The target is a HAD family hydrolase from Erysipelotrichales.

Target sequence: MKILISDLDGTIYRNKNVLAPDLKKLNEFIVENMLVIATGRNEFSFSFFTNQFDLSYSYVILCNGALIKDKNHQTIIQHSFNKIDDILQIFKIIDQFQKYQISVSLSFEDGILNFPKYQSKFYEQIKTNLNYGVIGIAIEIVNCSIAVVDKLYQQLPKDLSFCVERNNQYIDIIPKGISKKSAIIELMNKYNFNKNDIYMIGDYYNDLSMFEINDNSFIINNDIEELNNSAKYVVDSICDCIDIINNENNIKK

Starting nanobody, numbered sequentially along the chain: DVQLVESGGGLVQPGGSLRLSCAYSGSISDIDVMDWYRQAPGKERELVAGIQFPEGGEADSTNYADSVKGRFTISRDSAKNTVYLQMNSLKPEDTAVYYCNAKVFGYLSPKEYWGQGTQVTVSS

The two are predicted to dock like this:
């Protein structure tokens, strides 16, 4: 039995599309194997997506590793922030970007709280809600260049009780020590998965941590040489990834 | 906000045809899926047809409920911000209020929008 760990955005869902050949290959793969989705999305956003597409999966890693749920929406593992004062420093930096429209989302185990037009007057409401077991924070600067997002990302502190990840125009704030890698390791330990049966595919910087698990790593071909060099295989699609996995199995026979 | 306005409903005899239109406000790049739903009196709203808007010049992806396959066609004209439902070989069972729906697969929070509906009546 093989276990494919796949990113969602930029990997399965690309250019506002899930390719029919990819979906067919995934549905064929799952008959004898497992699919684990690893995404920065919260459950609300992920469920809305999966309700549109008939994608079967065994587990989903949400909020970049802070939440793991099974296909029945039961929480397997969750991690929340533990130093609220560190989080509040982020909002002081965001205030310097107030000439832009800033969207902020707070994720919980079973819900979200959104501020689509964040303003400093919402600071006390955010501070209050951080005490309810927040597992992830996502920030978007709406209708701006990537260079503006880069500037905000570079100003955020990197040595506090959280991690900061980029996902294109989004900035994700994650509890310290939590990553797609740490979530995969938690699944391996909980269910005794063999490390050598795990295959991983992604497309961006928040996927790099999971490639540290073994050499069964795949990256979607892109213009960024650093990303293409981060994995053993560069592929154009999920189809290509699964074909390579199946061919390696045939060679071993 | 996305606003949806349906038109083209009316009374038609069995075997006839109608073309529904859904005009939408907002950029096409903000909308991921447009669907047509219908609701007959005393029944739950059901999906009729959907169309997905891929980027990068790929063809639109369409899907249909089994009850309308081969008779209904969903299409779009992005220059006019409009999605169409061509309904051929209409049956009395097709009598319903038809609703346009738009979905945005937001990373932070998804959004769903509904039109007010247009009545289609198939009766001899």
């Amino acid at each position: 039995m093989k276990i494919l760990i796949s990113d969602l955005d930029g990997t399965i869902y690309r250019n506002k599309n899930v390719l029919a050949p990819d979906l067919k290959k995934l549905n064929e793969f799952i008959v004898e194997n497992m699919l684990v989705i690893a995404t920065g999305r919260n459950e609300f956003s992920f469920s809305f997506f999966t309700n549109q597409f008939d994608l079967s999966y065994s587990y989903v890693i949400l909020c970049n590793g802070a939440l793991i749920k099974d296909k029945n929406h039961q929480t397997i593992i969750q991690h929340s922030f533990n130093k609220i004062d560190d989080i509040l420093q982020i909002f002081k930096i965001i205030d310097q970007f107030q000439k832009y429209q800033i969207s902020v989302s707070l994720s919980f185990e079973d819900g979200i709280l959104n501020f689509p037009k964040y303003q400093s007057k919402f600071y006390e409401q955010i501070k209050t809600n951080l005490n309810y077991g927040v597992i992830g924070i996502a920030i978007e600067i709406v209708n701006c260049s990537i260079a503006v997002v880069d500037k905000l990302y570079q100003q955020l502190p990197k040595d506090l009780s959280f991690c900061v990840e980029r996902n294109n125009q989004y900035i994700d704030i994650i509890p310290k020590g939590i990553s797609k890698k740490s979530a995969i390791i938690e699944l391996m330990n909980k269910y005794n998965f063999n490390k050598n049966d795990i295959y991983m595919i992604g497309d961006y910087y928040n996927d790099l941590s999971m490639f540290e698990i073994n050499d069964n790593s795949f990256i979607i071909n892109n213009d960024i040489e650093e990303l293409n060099n981060s994995a053993k295989y560069v592929v154009d699609s999920i189809c290509d990834c699964i074909d390579i996995i199946n061919n390696e199995n045939n060679i071993k026979k | 906000d996305v606003q949806l306005v349906e038109s083209g409903g009316g009374l038609v005899q069995p075997g006839g045809s109608l073309r529904l239109s859904c005009a939408y406000s907002g950029s096409i790049s903000d909308i991921d899926v447009m669907d047509w739903y219908r609701q007959a009196p005393g029944k739950e709203r059901e999906l009729v047809a959907g169309i997905q808007f891929p980027e990068g010049g790929e063809a639109d992806s369409t899907n249909y409920a089994d009850s309308v396959k081969g008779r209904f066609t969903i299409s779009r004209d992005s220059a006019k911000n409009t999605v169409y439902l061509q309904m051929n070989s209409l049956k009395p069972e097709d009598t319903a209020v038809y609703y346009c729906n738009a979905k945005v697969f937001g990373y932070l929070s998804p959004k769903e929008y509904w039109g007010q509906g247009t009545q289609v009546t198939v009766s001899s």

All structures and outcomes here are computed predictions, and none is measured in an assay.

## Round 1: I28Q

The binder's Ile28, in CDR1, makes no steady contact with the target. Can a polar glutamine there matter?

Prediction: The change is predicted to be helpful and is carried forward. Gln28 makes no steady contact either. Elsewhere, the binder's Asp35 gains a hydrogen bond to target Gln52, while its Glu55 loses a salt bridge to target Lys16 and its Glu58 a hydrogen bond to target Asn17. These contacts do not clearly explain the gain.

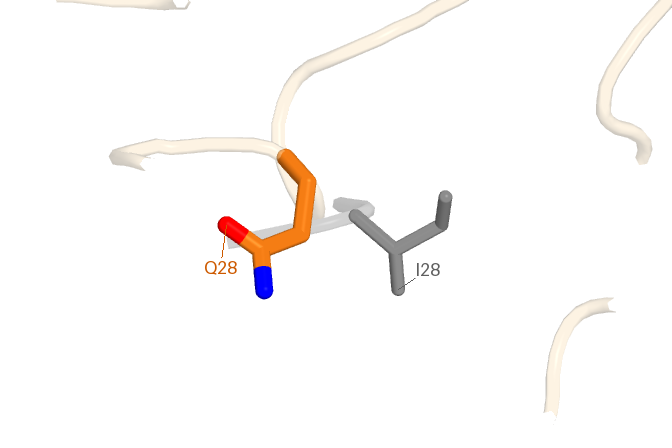
I28Q, with the old side chain gray and the new one orange; no target residue, blue in these close-ups, is near enough to be drawn. Dashes in these pictures mark polar contacts in a single prediction; the description keeps to bonds found in a majority of the models.

## Round 2: L108F

The binder's Leu108, in CDR3, rests against target Ser103, Ser105, Ala138 and Tyr170. What happens with a larger, aromatic side chain?

Prediction: The swap is predicted to be harmless but brings no clear gain, so leucine stays. Phe108 keeps those neighbors, reaches target Glu140 and forms a backbone hydrogen bond to target Asn42. The site seems to have room for either hydrophobic residue.

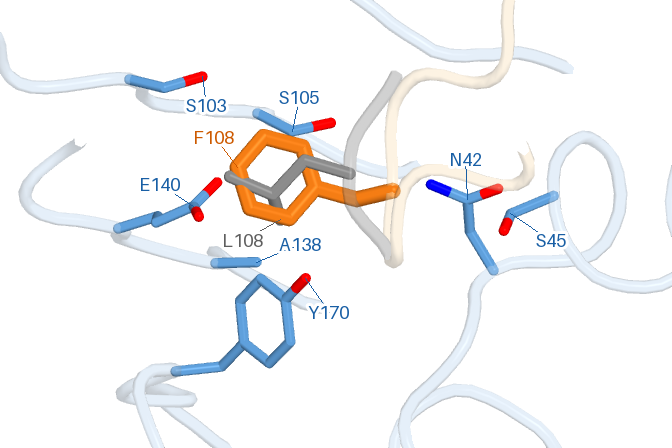
L108F beside target Asn42, Ser103, Ser105, Ala138, Glu140 and Tyr170.

## Round 3: Q52R

The binder's Gln52, in CDR2, hydrogen-bonds to the backbone of target Val18 and leans on target Phe53. How does arginine fare?

Prediction: Arginine is predicted to be very harmful, and no reliable bound arrangement emerges. A longer, charged side chain may be a poor substitute for a neutral amide lying between a backbone and an aromatic ring.

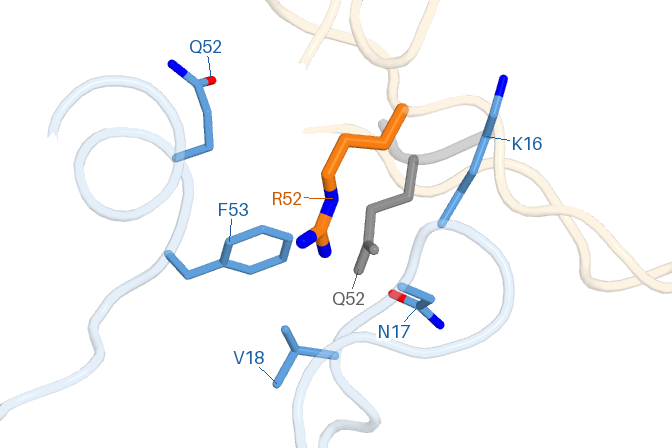
Q52R near target Lys16, Asn17, Val18 and Phe53.

## Round 4: D32N

In CDR1 of the best design so far, Asp32 hydrogen-bonds to target Tyr13 and lies against target Lys16, forming a salt bridge. What if it keeps its shape but loses its charge?

Prediction: Neutralizing it is predicted to be very harmful. Asn32 keeps the Tyr13 bond but loses Lys16. The binder's Asp30 also loses its backbone bond to that lysine, and its Asp35 the bond to target Gln52. The charge pair probably helps hold this loop in place.

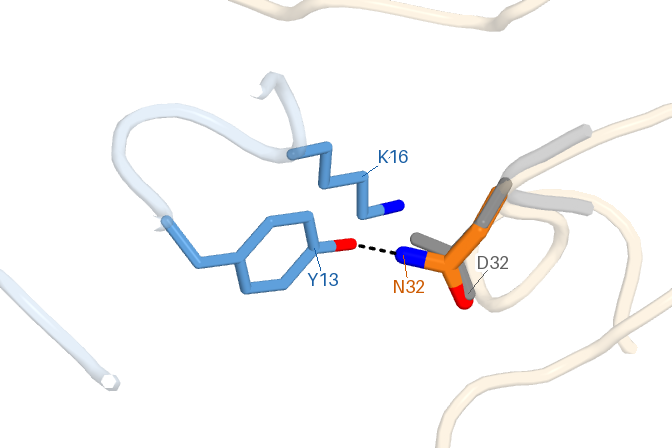
D32N with target Tyr13 and Lys16.

## Round 5: E112M

The binder's Glu112, in CDR3, lies against target Phe48. What does hydrophobic methionine do beside that ring?

Prediction: This change is predicted to be strongly harmful, leaving the binder's placement uncertain. One nonpolar contact does not explain so large a loss. The glutamate may help shape the loop.

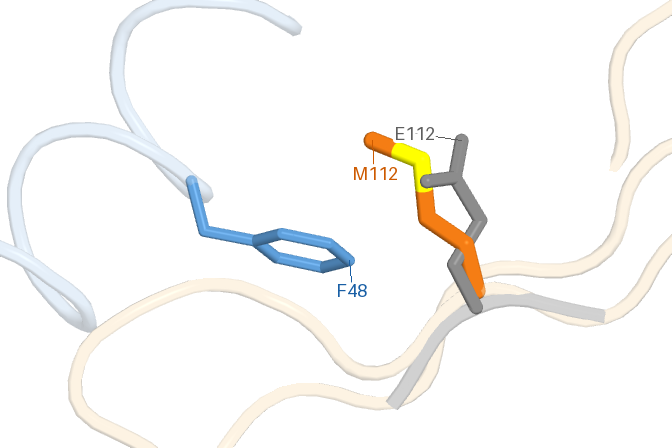
E112M, laid onto the earlier design's pose, beside target Phe48.

## Round 6: Y107I

The binder's Tyr107, in CDR3, nestles against target Gly40, Arg41, Tyr170 and Asp172. It hydrogen-bonds to Asp172 and the Gly40 backbone, and its own backbone bonds to target Ser45. What follows from putting isoleucine here?

Prediction: Isoleucine is predicted to be very harmful, with no dependable model of the complex. It is shorter and has no hydroxyl, so it probably cannot reach or satisfy these polar partners.

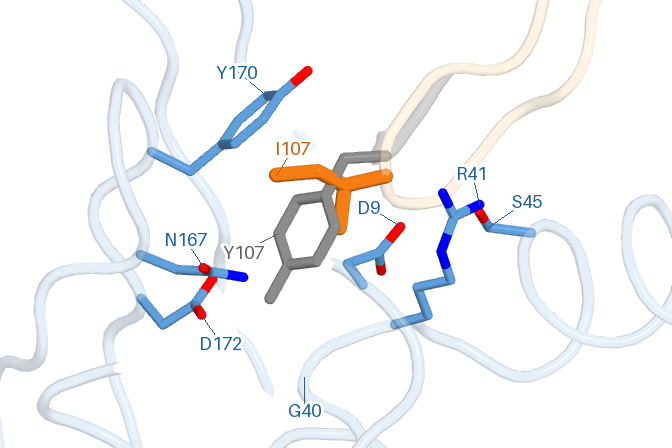
Y107I, laid onto the earlier design's pose, among target Gly40, Arg41, Ser45, Tyr170 and Asp172.

## Round 7: V104Y

The binder's Val104, in CDR3, only grazes target Phe48. What difference does a tyrosine make?

Prediction: Tyrosine is predicted to be very helpful, and it joins Gln28 in the best design so far. Tyr104 merely brushes target Phe48 and Tyr170. Meanwhile, the binder's Asp30 loses its backbone bond to target Lys16, and its Asp32 the bond to target Tyr13. The contacts leave the gain unexplained, though the ring may steady CDR3.

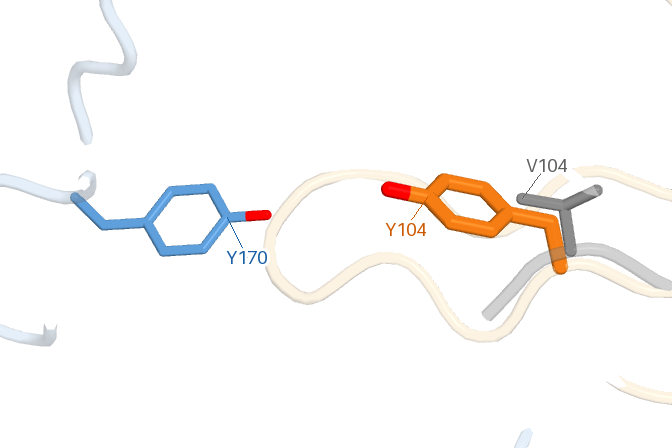
V104Y near target Tyr170.

## Round 8: Y107F

The binder's Tyr107 still bonds to target Asp172 and the Gly40 backbone. How does the ring do without its hydroxyl?

Prediction: Removing that one oxygen is predicted to be very harmful. The binder shifts, Phe107 keeps only a glancing contact with target Gly40, and the binder's Leu108 loses its backbone bond to target Asn42. The hydroxyl's hydrogen bonds appear to anchor the loop.

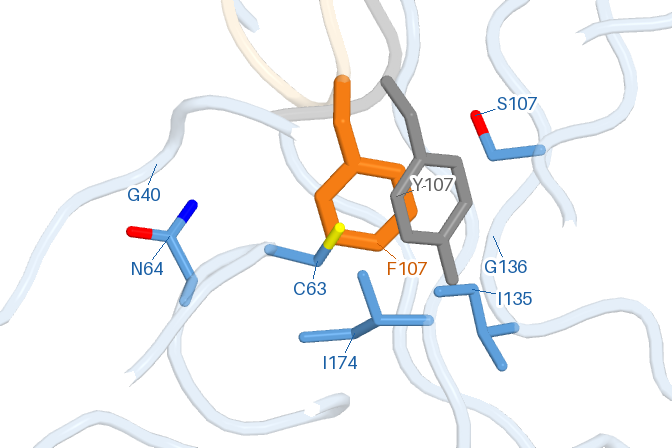
Y107F, with the old binder laid onto the new pose, near target Gly40, Cys63, Asn64 and Ile174.

## Round 9: Q52E

The binder's Gln52 still contacts target Phe53 and the Val18 backbone. What about glutamate, similar in size but negatively charged?

Prediction: Glutamate is predicted to be harmful. It stays against Phe53 but loses the Val18 bond, although the binder's Asp32 regains its bond to target Tyr13. A carboxylate cannot donate a hydrogen bond, which may explain the loss. Together with arginine, this suggests that the site prefers a neutral amide.

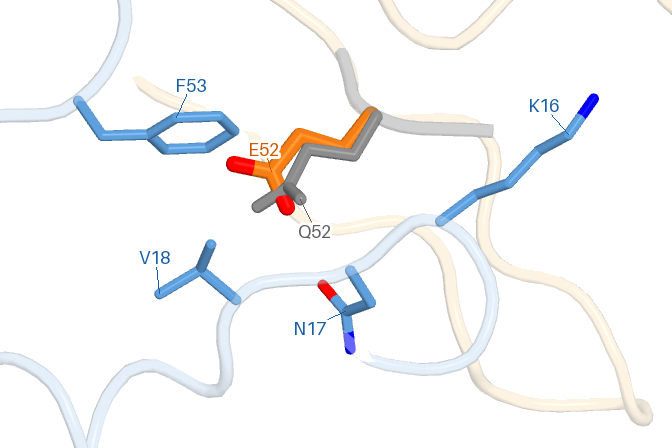
Q52E near target Lys16, Asn17, Val18 and Phe53.

## Round 10: F105W

The binder's Phe105, in CDR3, sits among target Tyr13, Phe48, Phe49, Gln52 and Phe53, and its backbone bonds to target Arg41. How does this aromatic cluster respond to tryptophan?

Prediction: The larger ring is predicted to be very harmful, and the binder finds no convincing position. Phenylalanine probably fills the space already.

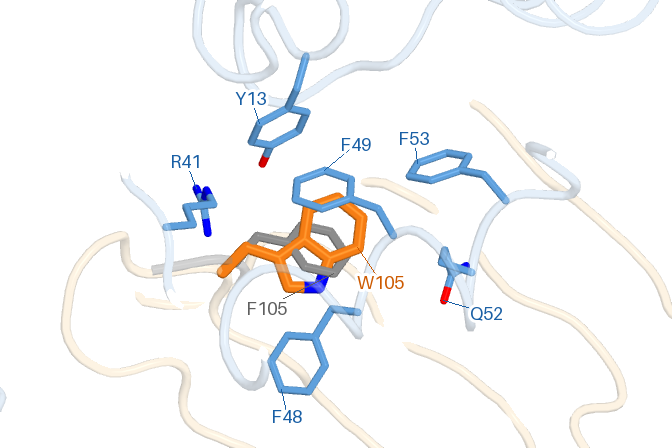
F105W among target Tyr13, Arg41, Phe48, Phe49, Gln52 and Phe53.

## Round 11: P110I

The binder's Pro110, in CDR3, rests on a target helix at Phe44, Ser45 and Phe48. What happens when isoleucine replaces its rigid ring?

Prediction: Isoleucine is predicted to be harmless, a near tie that leaves proline in place. Ile110 covers the same residues, suggesting that nonpolar contact matters more than rigidity. The binder's Asp32 regains its bond to target Tyr13, while its Leu108 and Ser109 lose theirs to target Asn42 and Asn114, respectively.

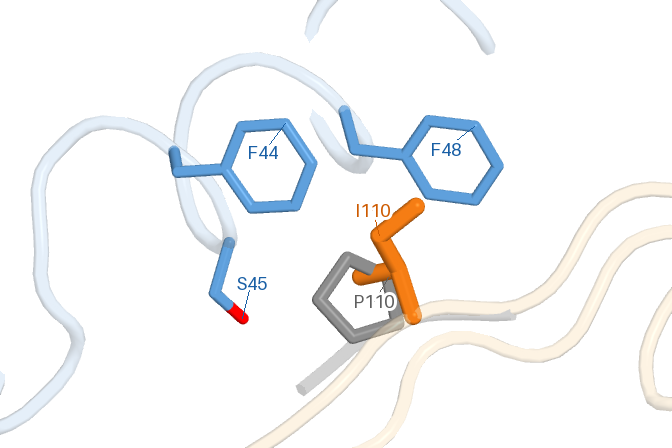
P110I against target Phe44, Ser45 and Phe48.

## Round 12: P110M

With the binder's Pro110 still on target Phe44, Ser45 and Phe48, how does a long, flexible methionine compare?

Prediction: It is predicted to be harmless, though no better, and is not kept. Met110 holds the same contacts. The same hydrogen bonds come and go as with isoleucine, and the binder's Leu108 also leaves target Ser105. This patch seems to accept varied hydrophobic shapes.

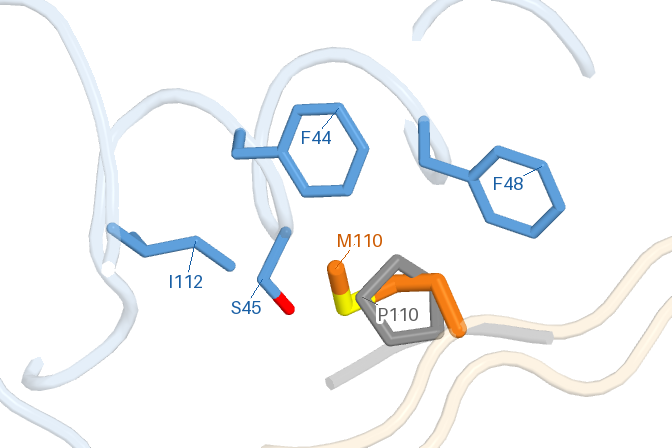
P110M near target Phe44, Ser45, Phe48 and Ile112.

## Round 13: Y107V

The binder's Tyr107 reaches past target Arg41 and Tyr170 to Gly40 and Asp172. What does a small valine do in its place?

Prediction: Valine is predicted to be strongly harmful. It retains Arg41, Tyr170 and the backbone bond to target Ser45, but loses Gly40 and Asp172. Again, the missing hydroxyl bonds are the likely cost.

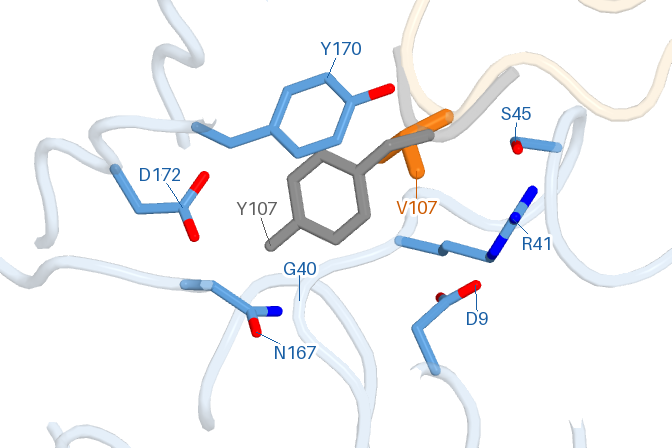
Y107V among target Gly40, Arg41, Ser45, Tyr170 and Asp172.

## Round 14: P110S

The binder's Pro110 covers target Phe44, Ser45 and Phe48. What is the effect of a small, polar serine?

Prediction: Serine is predicted to be very harmful. Ser110 touches only Phe44, and the binder shifts. Its Asp32, Asp35 and Gln52 lose contacts with target Lys16, Gln52 and Val18, respectively, and new contacts elsewhere, such as binder Val33 on target Phe48, do not compensate. Since isoleucine and methionine are tolerated, the likely cause is lost hydrophobic bulk.

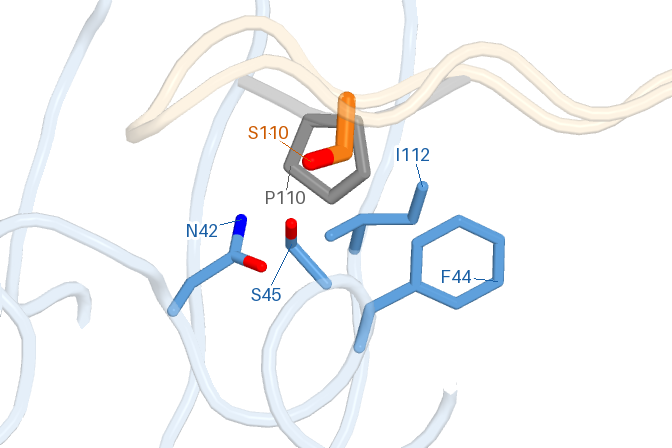
P110S, with the old binder laid onto the new pose, near target Asn42, Phe44, Ser45 and Ile112.

## Round 15: Y107W

The binder's Tyr107 offers a ring to target Arg41 and Tyr170, and hydrogen bonds to Gly40 and Asp172. How does tryptophan, with both a ring and a donor, compare?

Prediction: Tryptophan is predicted to be very harmful, yielding no trustworthy bound structure. Its bulkier ring places the donor differently, so, like the other replacements, it probably cannot reproduce tyrosine's bonds.

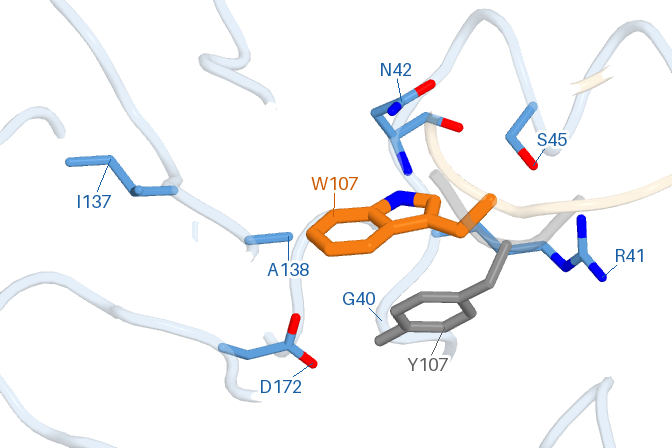
Y107W, laid onto the earlier design's pose, near target Gly40, Arg41, Asn42, Ser45 and Asp172.

## What the target wants

The best design overall is I28Q/V104Y. It is predicted to be a large improvement on the start, with moderate confidence in the modelled interface.

Final sequence: DVQLVESGGGLVQPGGSLRLSCAYSGSQSDIDVMDWYRQAPGKERELVAGIQFPEGGEADSTNYADSVKGRFTISRDSAKNTVYLQMNSLKPEDTAVYYCNAKYFGYLSPKEYWGQGTQVTVSS

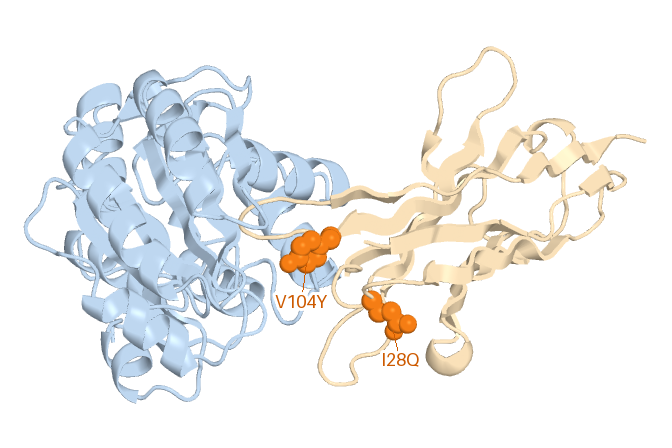
The final complex, with the target pale blue, the binder pale orange and the changed side chains as orange spheres.

The predictions favor a binder anchored by CDR3. Its Phe105 fits the target's aromatic cluster, and its Tyr107 supplies a hydroxyl to target Asp172 and the Gly40 backbone. Binder position 108 accepts leucine or phenylalanine, while 110 needs hydrophobic cover for target Phe44 and Phe48, from proline, isoleucine or methionine.

Beyond these anchors, the predictions favor the binder's negative Asp32 against target Lys16, its neutral Gln52 by target Val18, and its Glu112 beside target Phe48. They also favor binder Gln28 and Tyr104, although neither makes a substantial target contact.

In the binder, they argue against replacing Tyr107, enlarging Phe105, charging position 52, neutralizing Asp32, and putting serine at 110 or methionine at 112.